Client: The target is an HTH luxR-type domain-containing protein from Gammaproteobacteria: MSERELQVMMMITRGTNVQLIAESLHLSAKTVNSYRYRIFIKLKVKNDVELTLLAIRYGIVDSEAVTV

The starting antibody Fv, numbered sequentially along each chain, is: VH: QVQLQQPGAELVKPGASVKVSCKASGYDVDVAYFYWVKQRPGQGLEWIGRILPYDDSTNYNQKFKGKATLTVDKSSSTAYMQLSSLTSEDSAVYYCAIELILEDDGMRYWGQGTSVTVSS VL: DIVMTQSQKFMSTSVGDRVSVTCKASQNVRNYLAWYQQKPGQSPKALIYSATNRASGVPDRFTGSGSGTDFTLTISNVQSEDLAEYFCQQSYSDPETFGAGTKLELK

Where do they meet?

Consultant: The site includes the target's helical residues Lys30, Thr31, Ser34, Tyr37, Arg38, Phe40 and Ile41, flanked by loops carrying Ser28 and Val45. The VL chain meets the Ser28 end, and VH covers the rest. Antibody residues here always carry VH or VL; all others are the target's. Every structure and outcome comes from computer prediction, not from an assay.

Client: What does VH R50Y/VL S91Y do?

Consultant: It scores level with the starting design, which stays. In CDR-H2, VH Tyr50 rests against Lys30 as the arginine did, so a positive charge seems dispensable there. In CDR-L3, VL Ser91 only grazed Ser28, and the tyrosine finds no lasting contact.

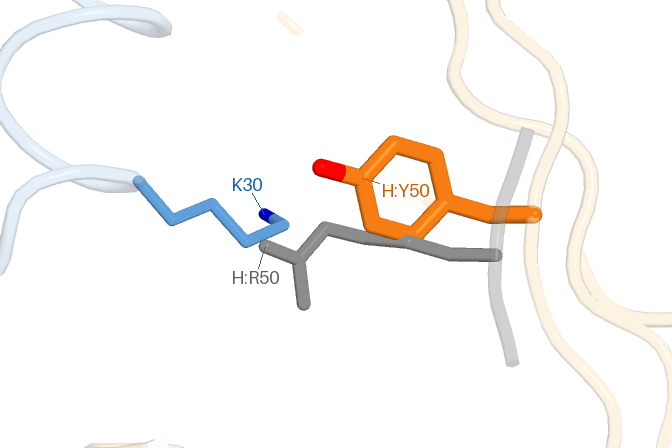
VH R50Y beside target Lys30, with the old side chain gray, the new one orange and target residues blue. In every panel, a dashed line is a polar contact in that particular model; the text counts only contacts that most of the models share.

Client: And VH I101E, in CDR-H3?

Consultant: Predicted affinity decreases. VH Ile101 lies against Ser34 and Arg38, and its backbone hydrogen-bonds to Arg38. Glutamate might seem a natural partner for arginine, but the mutant cannot be placed reliably. Possibly this spot needs a nonpolar side chain more than a countercharge.

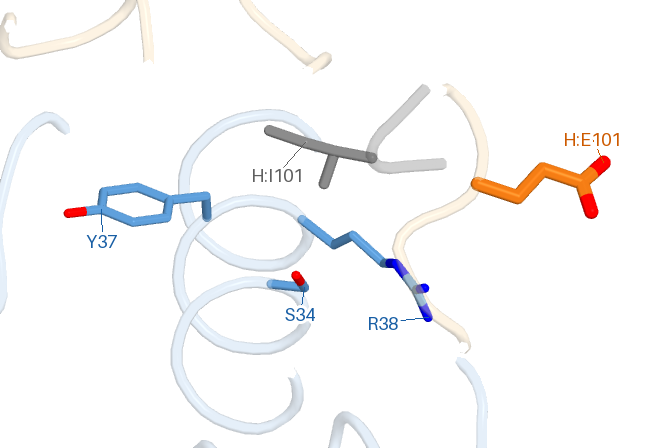
VH I101E laid onto the earlier design's pose, with target Ser34, Tyr37 and Arg38.

Client: What about its neighbor, VH L102T?

Consultant: This mutant outperforms the starting design in silico and becomes the best design so far. The leucine leaned on Arg38, whereas threonine only brushes it, and VH Ile101 loses touch with Ser34. Those losses don't explain the gain, though a smaller, more polar residue may sit more comfortably beside a charged one.

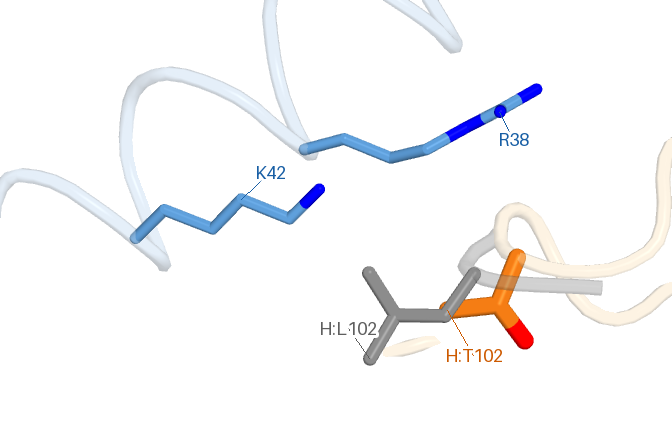
VH L102T with target Arg38 and Lys42.

Client: On that background, what happens with VH R50S/VL Y32F?

Consultant: It is predicted to bind far worse, and its placement is uncertain. VL Tyr32, in CDR-L1, touches Leu27, Ser28 and Thr31, and hydrogen-bonds to Thr31 and the Ser28 backbone. Phenylalanine lacks the hydroxyl for such bonds, while serine is probably too short to replace VH Arg50 against Lys30. Either substitution, or both, could be responsible.

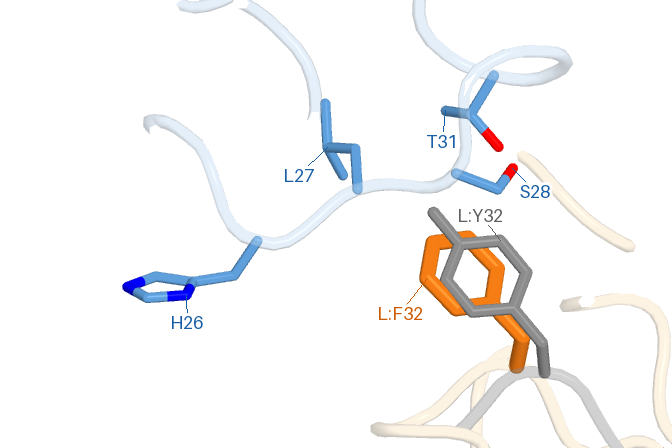
VL Y32F with target His26, Leu27, Ser28 and Thr31.

Client: How does VH Y54F/VL Y92W fare?

Consultant: Predicted affinity increases, and both substitutions are carried forward. In CDR-H2, VH Phe54 gives up the tyrosine's hydrogen bond to the Val45 backbone, but keeps Tyr37, Phe40 and Ile41 and adds Lys46. That largely hydrophobic patch plausibly suits a plain aromatic ring. In CDR-L3, the larger VL Trp92 retains Ser28 and reaches Leu27, which VL Tyr32 relinquishes. The credit can't be divided between them.

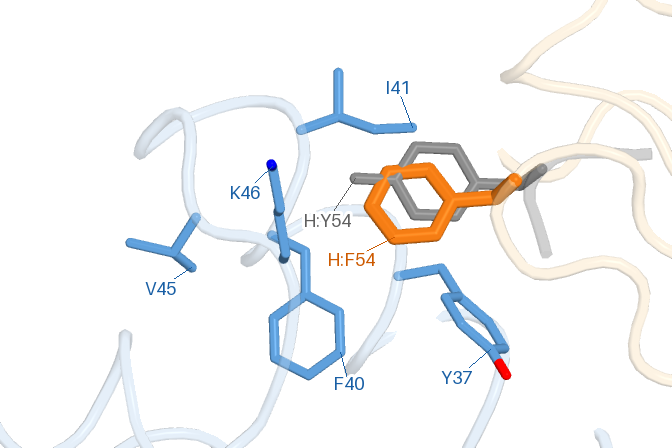
VH Y54F with target Tyr37, Phe40, Ile41, Val45 and Lys46.

Client: Back in CDR-H3, what about VH E99Q/I101D?

Consultant: It scores far below the best design so far. The salt bridge from VH Glu99 to Lys30 becomes a hydrogen bond from a neutral glutamine. VH Asp101 hardly reaches Arg38, losing the isoleucine's packing with Tyr37 and Arg38 and its backbone hydrogen bond. New contacts from VH Thr102 to the target's Ser34, Tyr35 and Arg38 don't compensate. Both substitutions may cost something, and an acid at VH 101 again accompanies a decline.

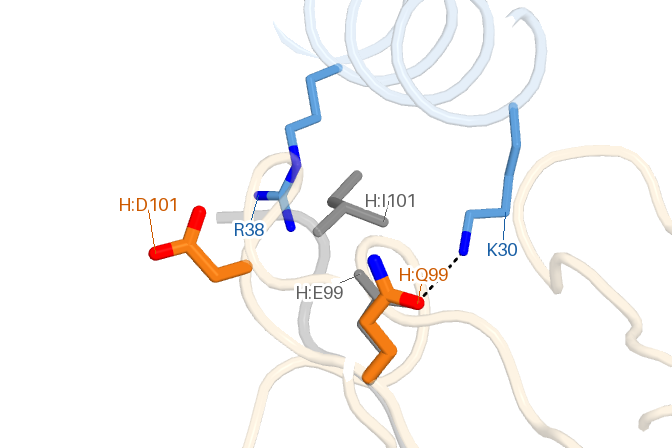
VH I101D and E99Q with target Lys30 and Arg38, the old binder laid onto the new pose.

Client: And VL W92Q?

Consultant: Predicted affinity is essentially unchanged, so tryptophan stays. Glutamine loses Leu27 and only skims Ser28, but VL Tyr32 recovers its Leu27 contact. That handover may be why a large ring seems optional here. It also hints, without proving it, that VH Y54F mattered more in the earlier pair.

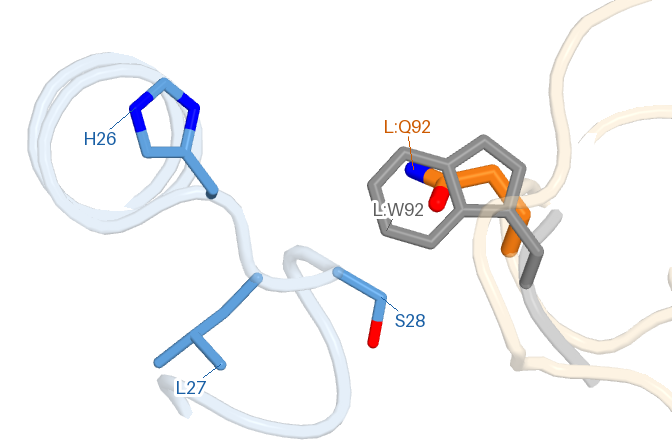
VL W92Q with target His26, Leu27 and Ser28.

Client: What does VH Y33F do, in CDR-H1?

Consultant: The mutant underperforms in silico. The ring still lies against Lys30, but the hydrogen bond to Ser34 disappears. Since only the hydroxyl is removed, that bond is the likely reason. The same swap was part of a gain at VH 54, so a hydroxyl's worth appears to depend on its surroundings.

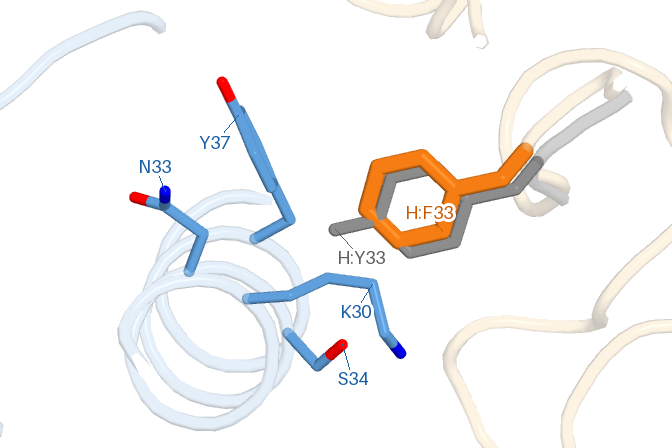
VH Y33F with target Lys30, Asn33, Ser34 and Tyr37.

Client: And the double mutant VH Y33F/Y35F?

Consultant: Here predicted affinity decreases sharply relative to the best design so far. The Ser34 bond is again missing, and VH Phe35 loses the tyrosine's faint contact with Lys30. VH Arg108 also ends up near Lys30, putting two positive charges together. As this drop exceeds that of VH Y33F alone, the second hydroxyl may help organize the lysine's surroundings.

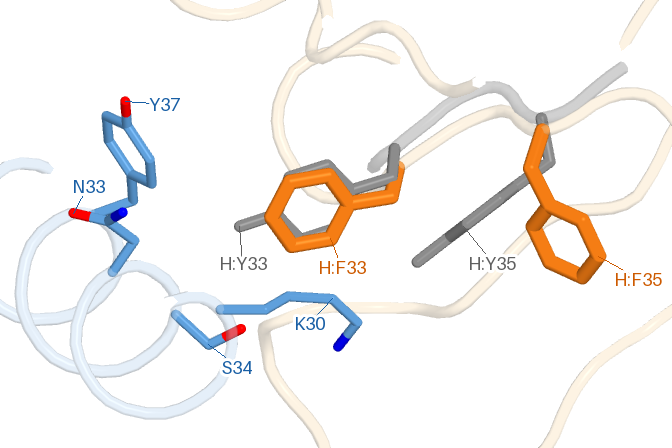
VH Y33F and Y35F with target Lys30, Asn33, Ser34 and Tyr37.

Client: What about VH L52T, in CDR-H2?

Consultant: It is predicted to bind better and becomes the best design so far. Threonine contacts Tyr37 just as leucine did, and the differences appear nearby. VH Tyr33 gains contact with Tyr37 and a hydrogen bond to the Ser34 backbone, and VH Val31 settles against Ile41, although VH Arg50 leaves Lys30. The smaller side chain may let CDR-H1 fit closer to the helix.

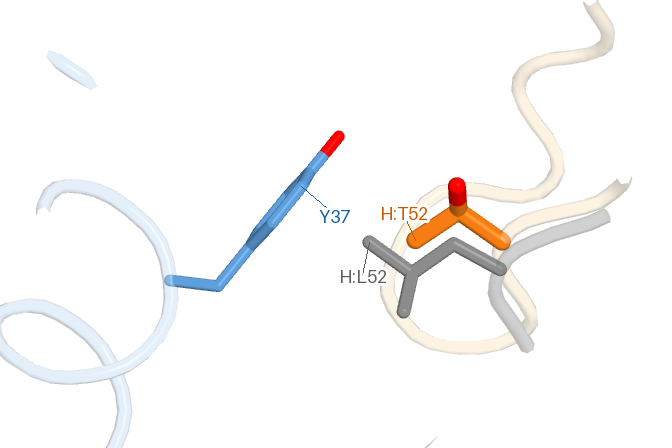
VH L52T with target Tyr37.

Client: How does VH V31I compare?

Consultant: It scores about the same, and valine is kept. Either side chain meets Ile41 from CDR-H1, and the extra carbon finds no new partner. A modest hydrophobic residue seems sufficient.

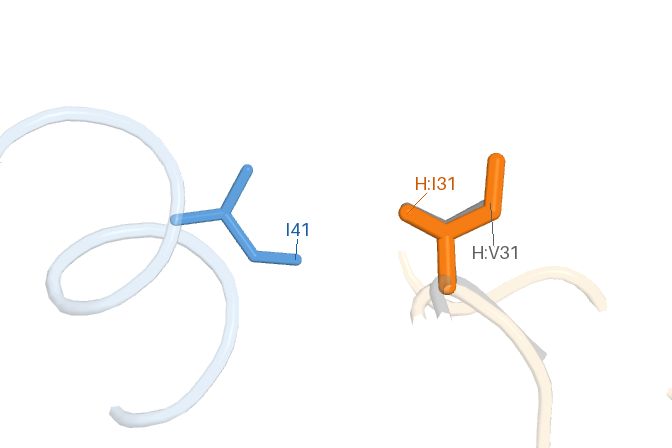
VH V31I with target Ile41.

Client: And VH I101F?

Consultant: Predicted affinity holds steady, so isoleucine remains. Phenylalanine preserves the contacts with Ser34 and Tyr37 and the backbone bond to Arg38, and its ring extends to Arg38 and Ile41. Elsewhere, VH Tyr35 hydrogen-bonds to Lys30, VH Arg50 returns to that lysine and VH Thr102 meets Arg38, while VH Val31 loses Ile41. The position apparently accepts either hydrophobic residue, but more contacts need not mean a better design.

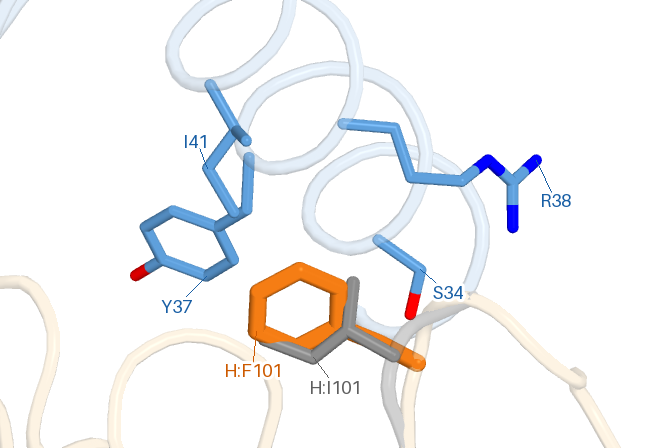
VH I101F with target Ser34, Tyr37, Arg38 and Ile41.

Client: What happens with VH D104N, also in CDR-H3?

Consultant: It underperforms by a wide margin in silico. VH Asp104 makes only glancing contact with Lys30, Thr31, Ser34 and Arg38. Asparagine keeps all of these but Lys30, and VH Val31 slips off Ile41. Such small shifts hardly explain the drop. Because the two side chains are similar in shape, the likelier cause is the loss of negative charge between Lys30 and Arg38, which could matter without a steady salt bridge.

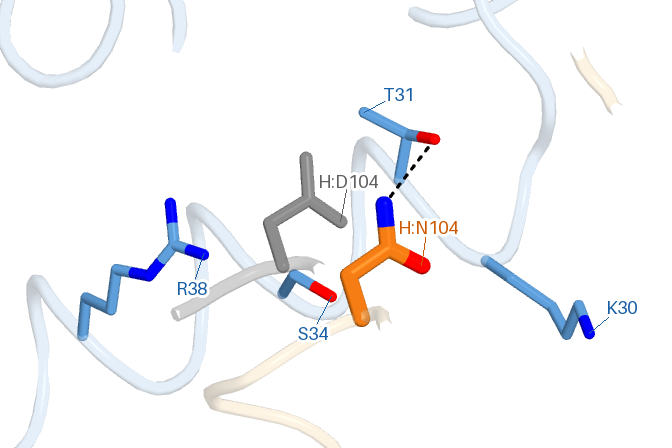
VH D104N with target Lys30, Thr31, Ser34 and Arg38.

Client: What about VH I101F/VL R30N?

Consultant: It scores on a par with the best design so far, and neither substitution is kept. VH Phe101 makes the same contacts as in the single mutant, and VH Val31 again loses Ile41. Lys30 gains contact with VH Arg50 and hydrogen bonds from VH Tyr35 and, through its backbone, VH Tyr33. VL 30, in CDR-L1, has no stable target contact as arginine or asparagine, which fits its apparent lack of effect.

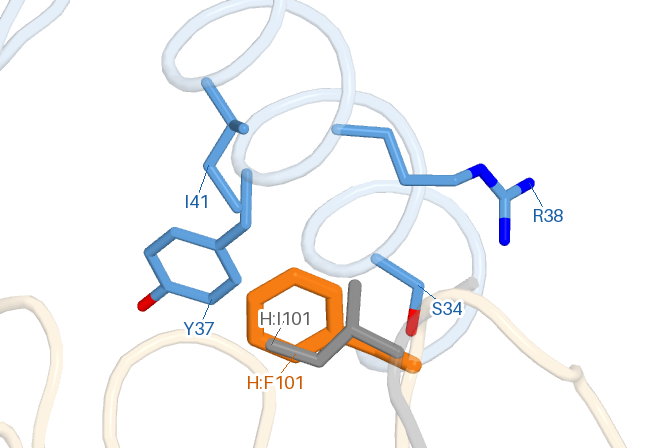
VH I101F with target Ser34, Tyr37, Arg38 and Ile41.

Client: And VH T102L/VL R30N?

Consultant: This mutant is predicted to bind worse. The restored leucine presses against Arg38 again, VH Arg50 meets Lys30 and VL Trp92 reaches His26, while VL Asn30 still has no steady partner. The added contacts don't account for the decline. Leucine is the likelier cause, since replacing it helped earlier and VL R30N appeared neutral alongside VH I101F.

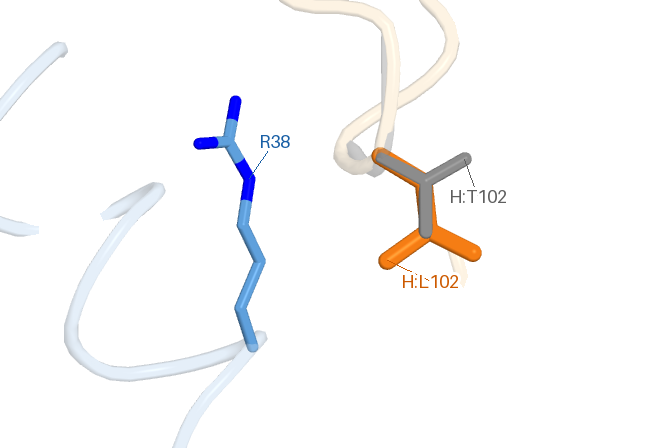
VH T102L with target Arg38.

Client: Which design is best overall?

Consultant: The one carrying VH L52T/Y54F/L102T and VL Y92W. It scores far above the starting design, and its interface is modelled with confidence. Its sequence is: VH: QVQLQQPGAELVKPGASVKVSCKASGYDVDVAYFYWVKQRPGQGLEWIGRITPFDDSTNYNQKFKGKATLTVDKSSSTAYMQLSSLTSEDSAVYYCAIELITEDDGMRYWGQGTSVTVSS VL: DIVMTQSQKFMSTSVGDRVSVTCKASQNVRNYLAWYQQKPGQSPKALIYSATNRASGVPDRFTGSGSGTDFTLTISNVQSEDLAEYFCQQSWSDPETFGAGTKLELK

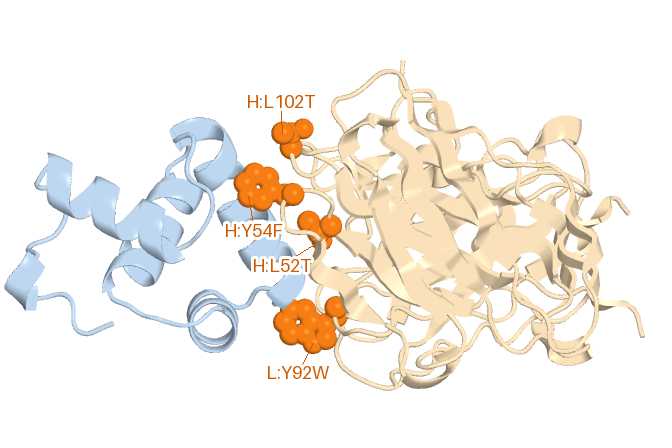
The whole final complex, with the target pale blue, the binder pale orange and side chains that differ from the start as orange spheres.

Client: So what does this target want from a binder?

Consultant: The predictions favor negative charge near its basic residues, with VH Asp104 close to Lys30 and Arg38, and probably VH Glu99 bridging to Lys30. They favor tyrosine at VH 33 for hydrogen bonding to Ser34. VH Tyr35 and VL Tyr32 also look worth keeping, though each was changed only alongside another substitution.

Around Tyr37, Phe40 and Ile41, they favor nonpolar cover from phenylalanine at VH 54, valine or isoleucine at VH 31, and isoleucine or phenylalanine at VH 101. VH Asp55 and VH Ser57 also hydrogen-bond to Tyr37 in the final model, but neither was varied. Threonine is preferred to leucine at VH 52 and VH 102, while VL 30 and VL 92 appear tolerant.

The predictions argue against putting an acid at VH 101, neutralizing VH Asp104, removing the VH Tyr33 hydroxyl, or adding bulk merely to make more contacts.